# Shaping a helical minibinder against a Streptomyces tetratricopeptide repeat protein

The surface our binder covers is largely helical: a stretch of leucine, valine and alanine side chains bordered by charged and polar groups. It belongs to the target, a tetratricopeptide repeat protein from Streptomyces.

Target sequence: MLPEAMRMEVEVALRAVRTAQERLFGVYDPDFLDSSYGLQLVLANLGRRQESITLLRDTVAGRRSALGPEHPLTLRARASLLEALPAAEVATEEGGALLSLPAECDRLLGPDHTVAIGAAHNHAWALYLLGASRRPTRKFDGSPTRMCGASAPSTRSCWQPGNSSPGPGRRSATPIWGSG

The binder has 64 residues and lays two helices against this surface.

Starting design: DKFIIGQIIFVLKNAPAAIERIEDAIKKSEPNSEEDEELIEELEELRSEIEELLEELEEEEEEE

In silico complex, binder last:
Amino acid sequence: MLPEAMRMEVEVALRAVRTAQERLFGVYDPDFLDSSYGLQLVLANLGRRQESITLLRDTVAGRRSALGPEHPLTLRARASLLEALPAAEVATEEGGALLSLPAECDRLLGPDHTVAIGAAHNHAWALYLLGASRRPTRKFDGSPTRMCGASAPSTRSCWQPGNSSPGPGRRSATPIWGSG
Amino acid sequence: DKFIIGQIIFVLKNAPAAIERIEDAIKKSEPNSEEDEELIEELEELRSEIEELLEELEEEEEEE
């Protein structure tokens, strides 16, 4: 468990780097946006959720403009935002737009891409947390296992051909933007 | 739920290179002003702090 003081030092450091990047390169610079993403992670970890959400919104907007709406980094930020939003905000227009994210990630990156897998998990949790009145309690034409959480496509399919290396991909093979 | 220390480490690992890029931009764009020199000094201190933080974070990750 990281001490709170150390996490606050990380916040201070990322904020300083981010400020310098903004001054020198502007808010659309990829490094600035990476620092913004990292800063929101630390803020969320410190329990400063609303600050994290605000920064995530800025990150999504900036990455969309700089890299495009279909870029993997843009999609990752949108997935993180969907996870961070309270259930009430998921029902709003912003959250509603994010609910299409798994289909977008599957189409653009393939269903085995780590971002696509994470988006599907976050989306399923968001629907569950909304108390989805659309739970499959109807007459079953298939399996009700989707109501039980991680009954989505096989987790074995999270393997990527280009990610068969035992190296750096191991830690990022699981959705790391899950709630913590 | 899941602790996100690995993601924080990943972002911090890129920060030293980002600092170097900032410093290079400052050195290229204008003759060094007093303000620019102070910024470079602050960035070098920050780089040192980030490297120490990375060592501590990686030790925590190794311990569990």

Every complex here is modeled and every binding outcome predicted from it, so nothing is measured. Each candidate adds mutations to the working design, meaning the best design so far.

## 1. I8Y+I22T+L53V

The I8Y+I22T+L53V candidate is predicted to bind far more weakly than the working design. Originally, binder Ile8 meets target Val10 and Val42, Ile22 nestles against target Ala20, Gln21, Leu24 and Phe25, and Leu53 covers target Glu9 and Val10. The candidate cannot be placed reliably. Disrupted hydrophobic packing is plausible, but no single mutation can be blamed.

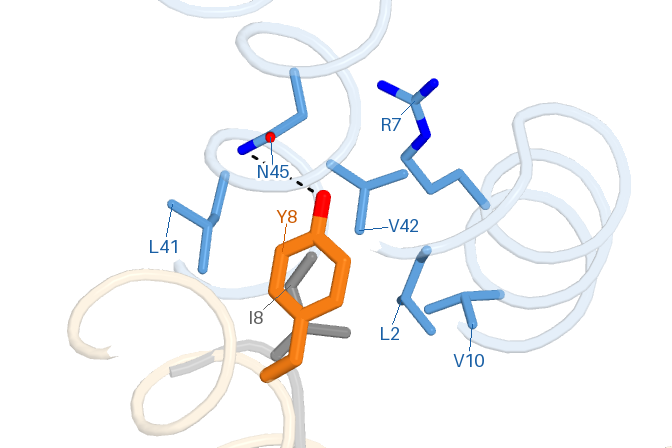
I8Y near target Val10, Val42 and Asn45, with the old side chain gray, the new one orange and target residues blue. Each close-up shows one of several predicted models, with close polar atoms joined by dashes; only those that persist from model to model count as bonds in the text.

## 2. I5M+L53Y

For I5M+L53Y, predicted binding is probably indistinguishable from the working design's. Binder Met5 touches target Leu2 as isoleucine does, while Tyr53 trades target Glu9 and Val10 for Leu2 and Met6. The binder shifts, gaining and losing contacts elsewhere, and neither mutation is kept.

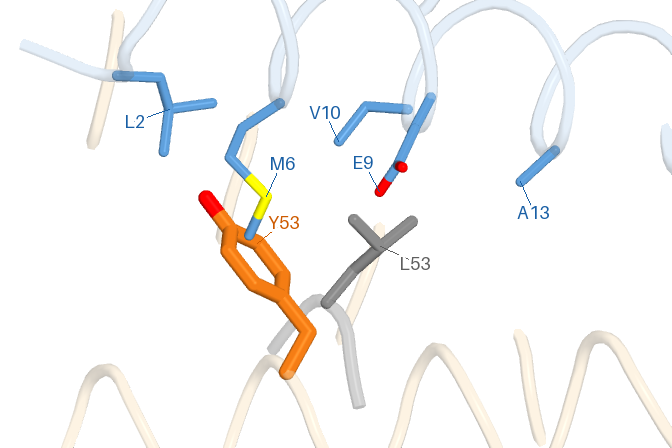
L53Y with target Leu2, Met6, Glu9 and Val10.

## 3. I4R+R21Y

Relative to the working design, I4R+R21Y gives a far poorer predicted binder. Beforehand, binder Ile4 touches target Asn45, and Arg21 lies against target Phe25 while forming salt bridges with Asp29 and Asp31. Tyrosine cannot supply that positive charge, which may matter, but there is no trustworthy pose and I4R could also contribute.

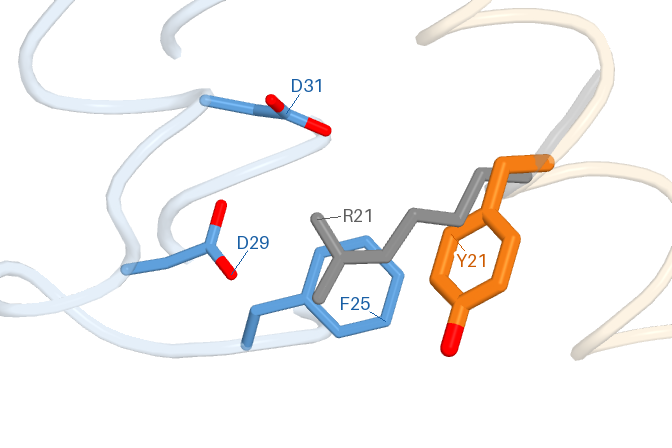
R21Y, overlaid on the earlier pose, with target Phe25, Asp29 and Asp31.

## 4. A18S+L39Q

The A18S+L39Q candidate has computed binding on par with the working design's. Binder Ala18 only grazes target Gln21 and Asp31, whereas serine hydrogen bonds to the former and rests against the latter. Binder position 39 loses its faint contact with target Arg23 and Leu24, and Ile19 slips off target Val17. These effects may cancel, and the working design stands.

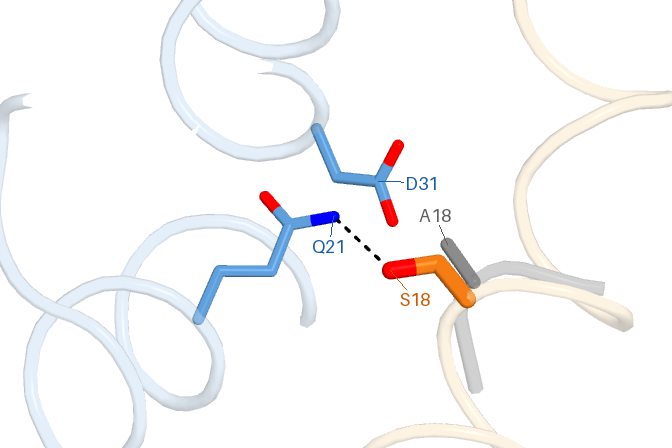
A18S beside target Gln21 and Asp31.

## 5. R21L+L53R

With R21L+L53R, expect far looser binding than the working design's. Leucine at binder position 21 cannot form salt bridges with target Asp29 and Asp31, and Arg53 brings a charge to where leucine meets target Glu9 and Val10. Either could hurt, though without a dependable pose this remains inference.

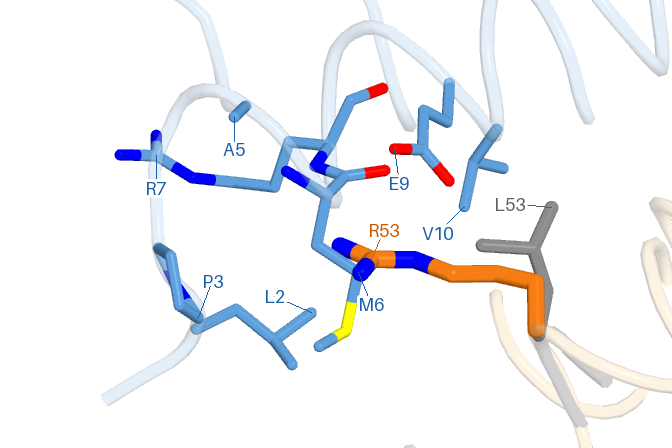
L53R, overlaid on the earlier pose, near target Met6, Glu9 and Val10.

## 6. N14H+A15L

Compared with the working design, N14H+A15L makes a better predicted binder. Neither original residue holds a steady contact. Now binder His14 lies against target Asp31 and Asp34 and hydrogen bonds to Ser35, while Leu15 reaches target Leu14 and Val17.

Each side chain appears to find matching chemistry: a polar ring among polar groups, and a larger aliphatic group on a hydrophobic patch. The binder shifts, and the gain comes despite Ile8 leaving target Val42. We cannot divide the credit, and both mutations enter the working design.

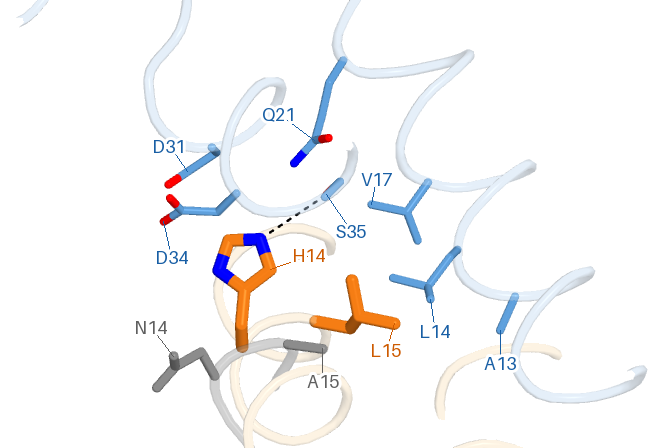
N14H+A15L with target Leu14, Val17, Asp31, Asp34 and Ser35.

## 7. R21K+A25Q+E64Y

The R21K+A25Q+E64Y candidate is predicted to match the working design. Binder Lys21 preserves the contact with target Phe25 and the salt bridges to Asp29 and Asp31, suggesting that either long, positive side chain serves. Binder Gln25 touches target Leu24 as well as Phe25, and position 64 stays disengaged. None is carried forward.

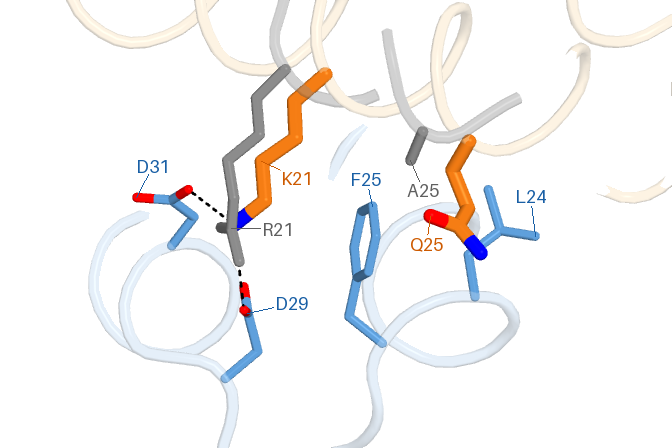
R21K+A25Q with target Leu24, Phe25, Asp29 and Asp31.

## 8. Q7E+I50M

For Q7E+I50M, modeled binding is hard to distinguish from the working design's. Binder position 7 meets target Leu41 with either side chain. Binder Met50 extends beyond target Ala13 to Glu9 and Val10, but the pose shifts and other contacts lapse, including binder Ile8 with target Val10. The extra reach brings no net benefit, so the pair is dropped.

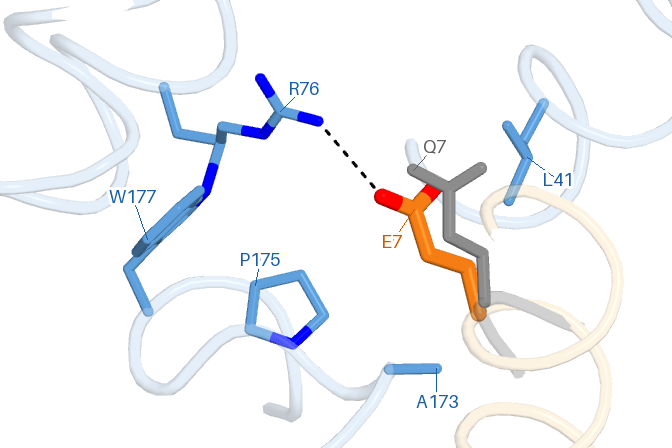
Q7E near target Leu41, Arg76 and Trp177.

## 9. D1P+I26V

Relative to the working design, D1P+I26V yields an equivalent predicted binder. Binder position 1 brushes target Met1 before and after, and Val26, though smaller than isoleucine, still reaches target Leu24. The working design is unchanged.

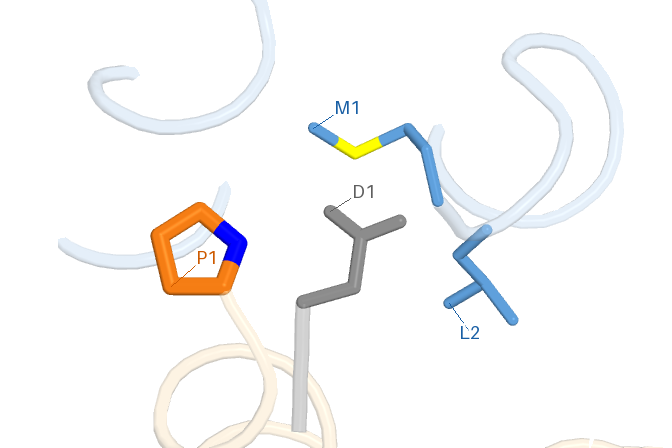
D1P beside target Met1 and Leu2.

## 10. E41A+L46I

The E41A+L46I candidate is computed to bind about as well as the working design. Binder position 41 has no lasting contact either way, and Ile46 sits against target Ala13 as leucine does. That contact seems to tolerate either branching pattern. Neither mutation is retained.

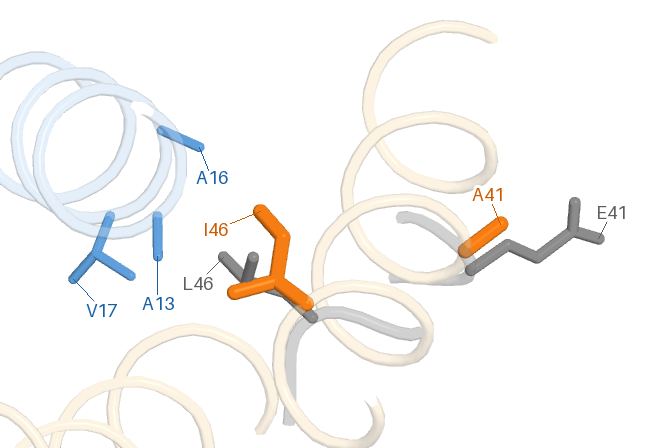
E41A+L46I with target Ala13, Ala16 and Val17.

## 11. F3Y+E42L

With F3Y+E42L, expect binding much like the working design's. Neither aromatic ring at binder position 3 settles on the target, and position 42 only skims target Ala16, whether charged or hydrophobic. These peripheral mutations are left behind.

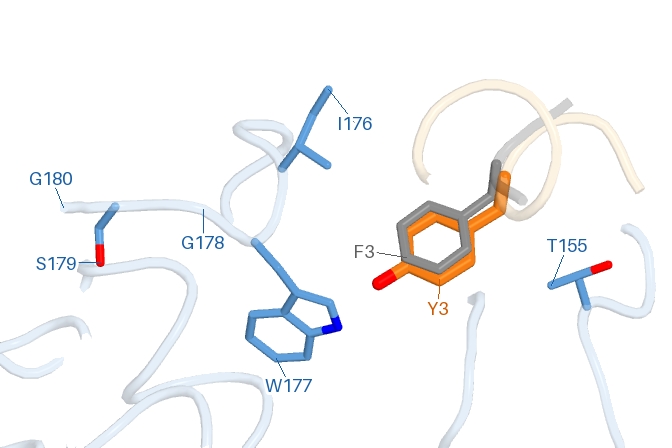
F3Y with target Thr155, Ile176 and Trp177.

## 12. I8F+F10W

Against the working design, I8F+F10W produces a better predicted binder. Binder Ile8 contacts target Val10, whereas phenylalanine also spans Leu2, Arg7, Val42 and Asn45. Binder Phe10 has no stable partner, but tryptophan reaches target Tyr37 and Leu41, as binder Gln7 gives up its Leu41 contact.

The larger rings probably bury more surface, and both join the working design. Tyrosine at position 8 belongs to a far weaker prediction in candidate 1, but its accompanying mutations prevent us from blaming the hydroxyl.

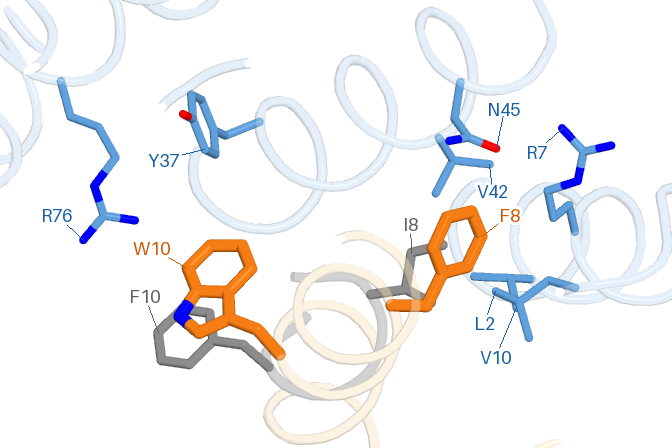
I8F+F10W with target Leu2, Arg7, Val10, Tyr37, Val42 and Asn45.

## 13. L12W+R21Q+I26L

The L12W+R21Q+I26L candidate has far weaker predicted binding than the working design. Binder Trp12 spreads from target Val10 to include Met6 and Glu9, and Leu26 keeps the contact with target Leu24. Binder Gln21 still meets target Phe25 and hydrogen bonds to Asp31, but the salt bridges vanish.

Lost charge would fit the other results at position 21. However, the pose also shifts, separating binder Trp10 from target Tyr37 and binder Ile50 from target Ala13, so the bulky Trp12 may share responsibility.

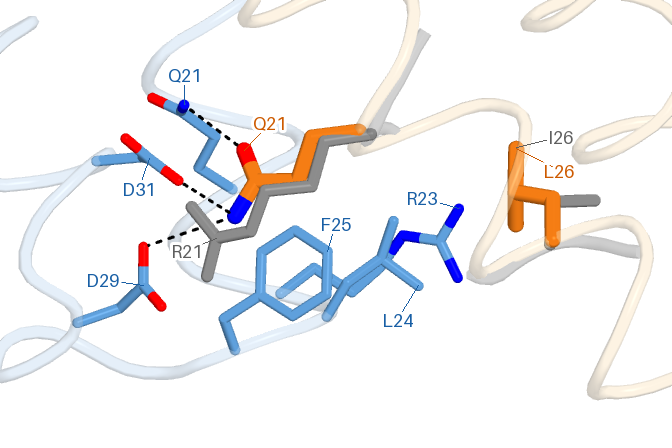
R21Q+I26L near target Leu24, Phe25, Asp29 and Asp31, with the old binder overlaid on the new pose.

## 14. F3R+G6K

For F3R+G6K, predicted affinity is probably no different from the working design's. Neither original residue engages the target steadily. Afterward, binder Arg3 just grazes target Ile176 and Lys6 finds no regular partner. The pair is not adopted.

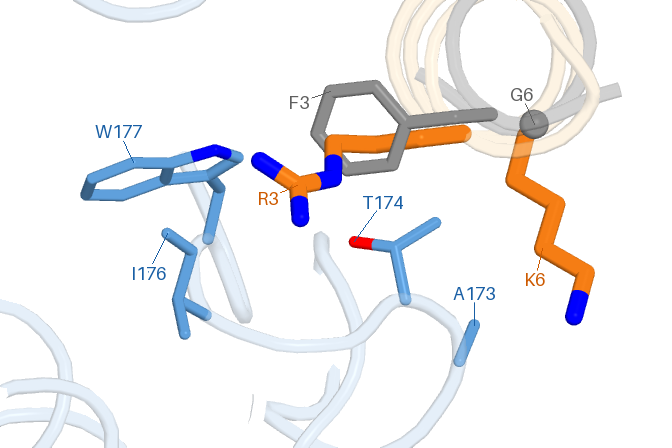
F3R+G6K near target Ile176 and Trp177, with the old binder overlaid on the new pose.

## 15. D1S+F3R+A25T

Relative to the working design, D1S+F3R+A25T makes a better predicted binder. Binder position 1 loses its slight touch on target Met1, Arg3 brushes target Glu83, and Thr25 rests on target Phe25 as alanine does. The pose shifts, settling binder His14 against target Ser35.

These small contact changes do not clearly explain the gain, and F3R brings no predicted benefit when paired with G6K. All three mutations are carried forward together.

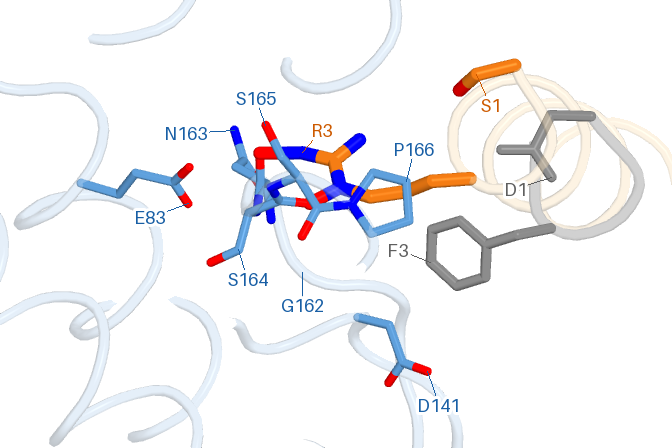
D1S+F3R with target Glu83, Asp141 and Asn163.

## The resulting design

Candidate 15 is the best overall. It carries D1S+F3R+I8F+F10W+N14H+A15L+A25T and is predicted to bind far better than the starting design, with a confidently modeled interface.

Final design: SKRIIGQFIWVLKHLPAAIERIEDTIKKSEPNSEEDEELIEELEELRSEIEELLEELEEEEEEE

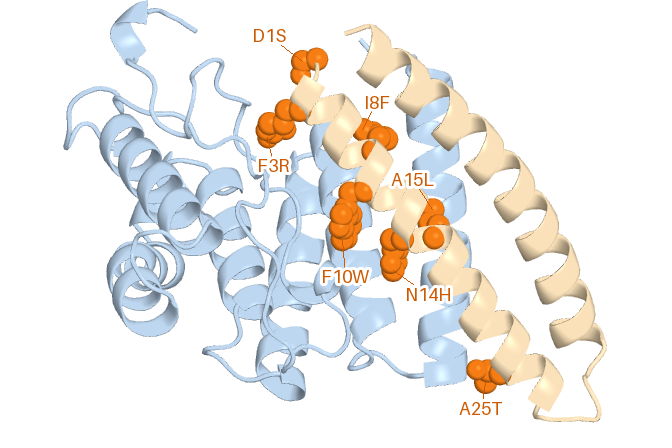
The final complex, with the target pale blue, the binder pale orange and side chains that differ from the start as orange spheres.

## What this target wants

The predictions favor an interface carried mainly by the binder's first helix. Large aromatics suit binder positions 8 and 10, facing target Val10 and Val42, and target Tyr37, respectively. Aliphatic residues at binder positions 11, 12, 15 and 19 cover target Val10, Leu14 and Val17, while binder His14 offers a hydrogen bond to target Ser35. Farther along, binder Ile22 and Ile26 cover target Leu24, and position 21 favors arginine or lysine opposite target Asp29 and Asp31.

On the second helix, hydrophobic residues at binder positions 46, 50, 53 and 57 cover target Ala13, Met6 and Leu2, with some latitude in shape.

The predictions chiefly discourage removing the positive charge at binder position 21, although that change is never tested alone. More tentatively, they argue against a small polar residue at position 22 or a charged one at 53.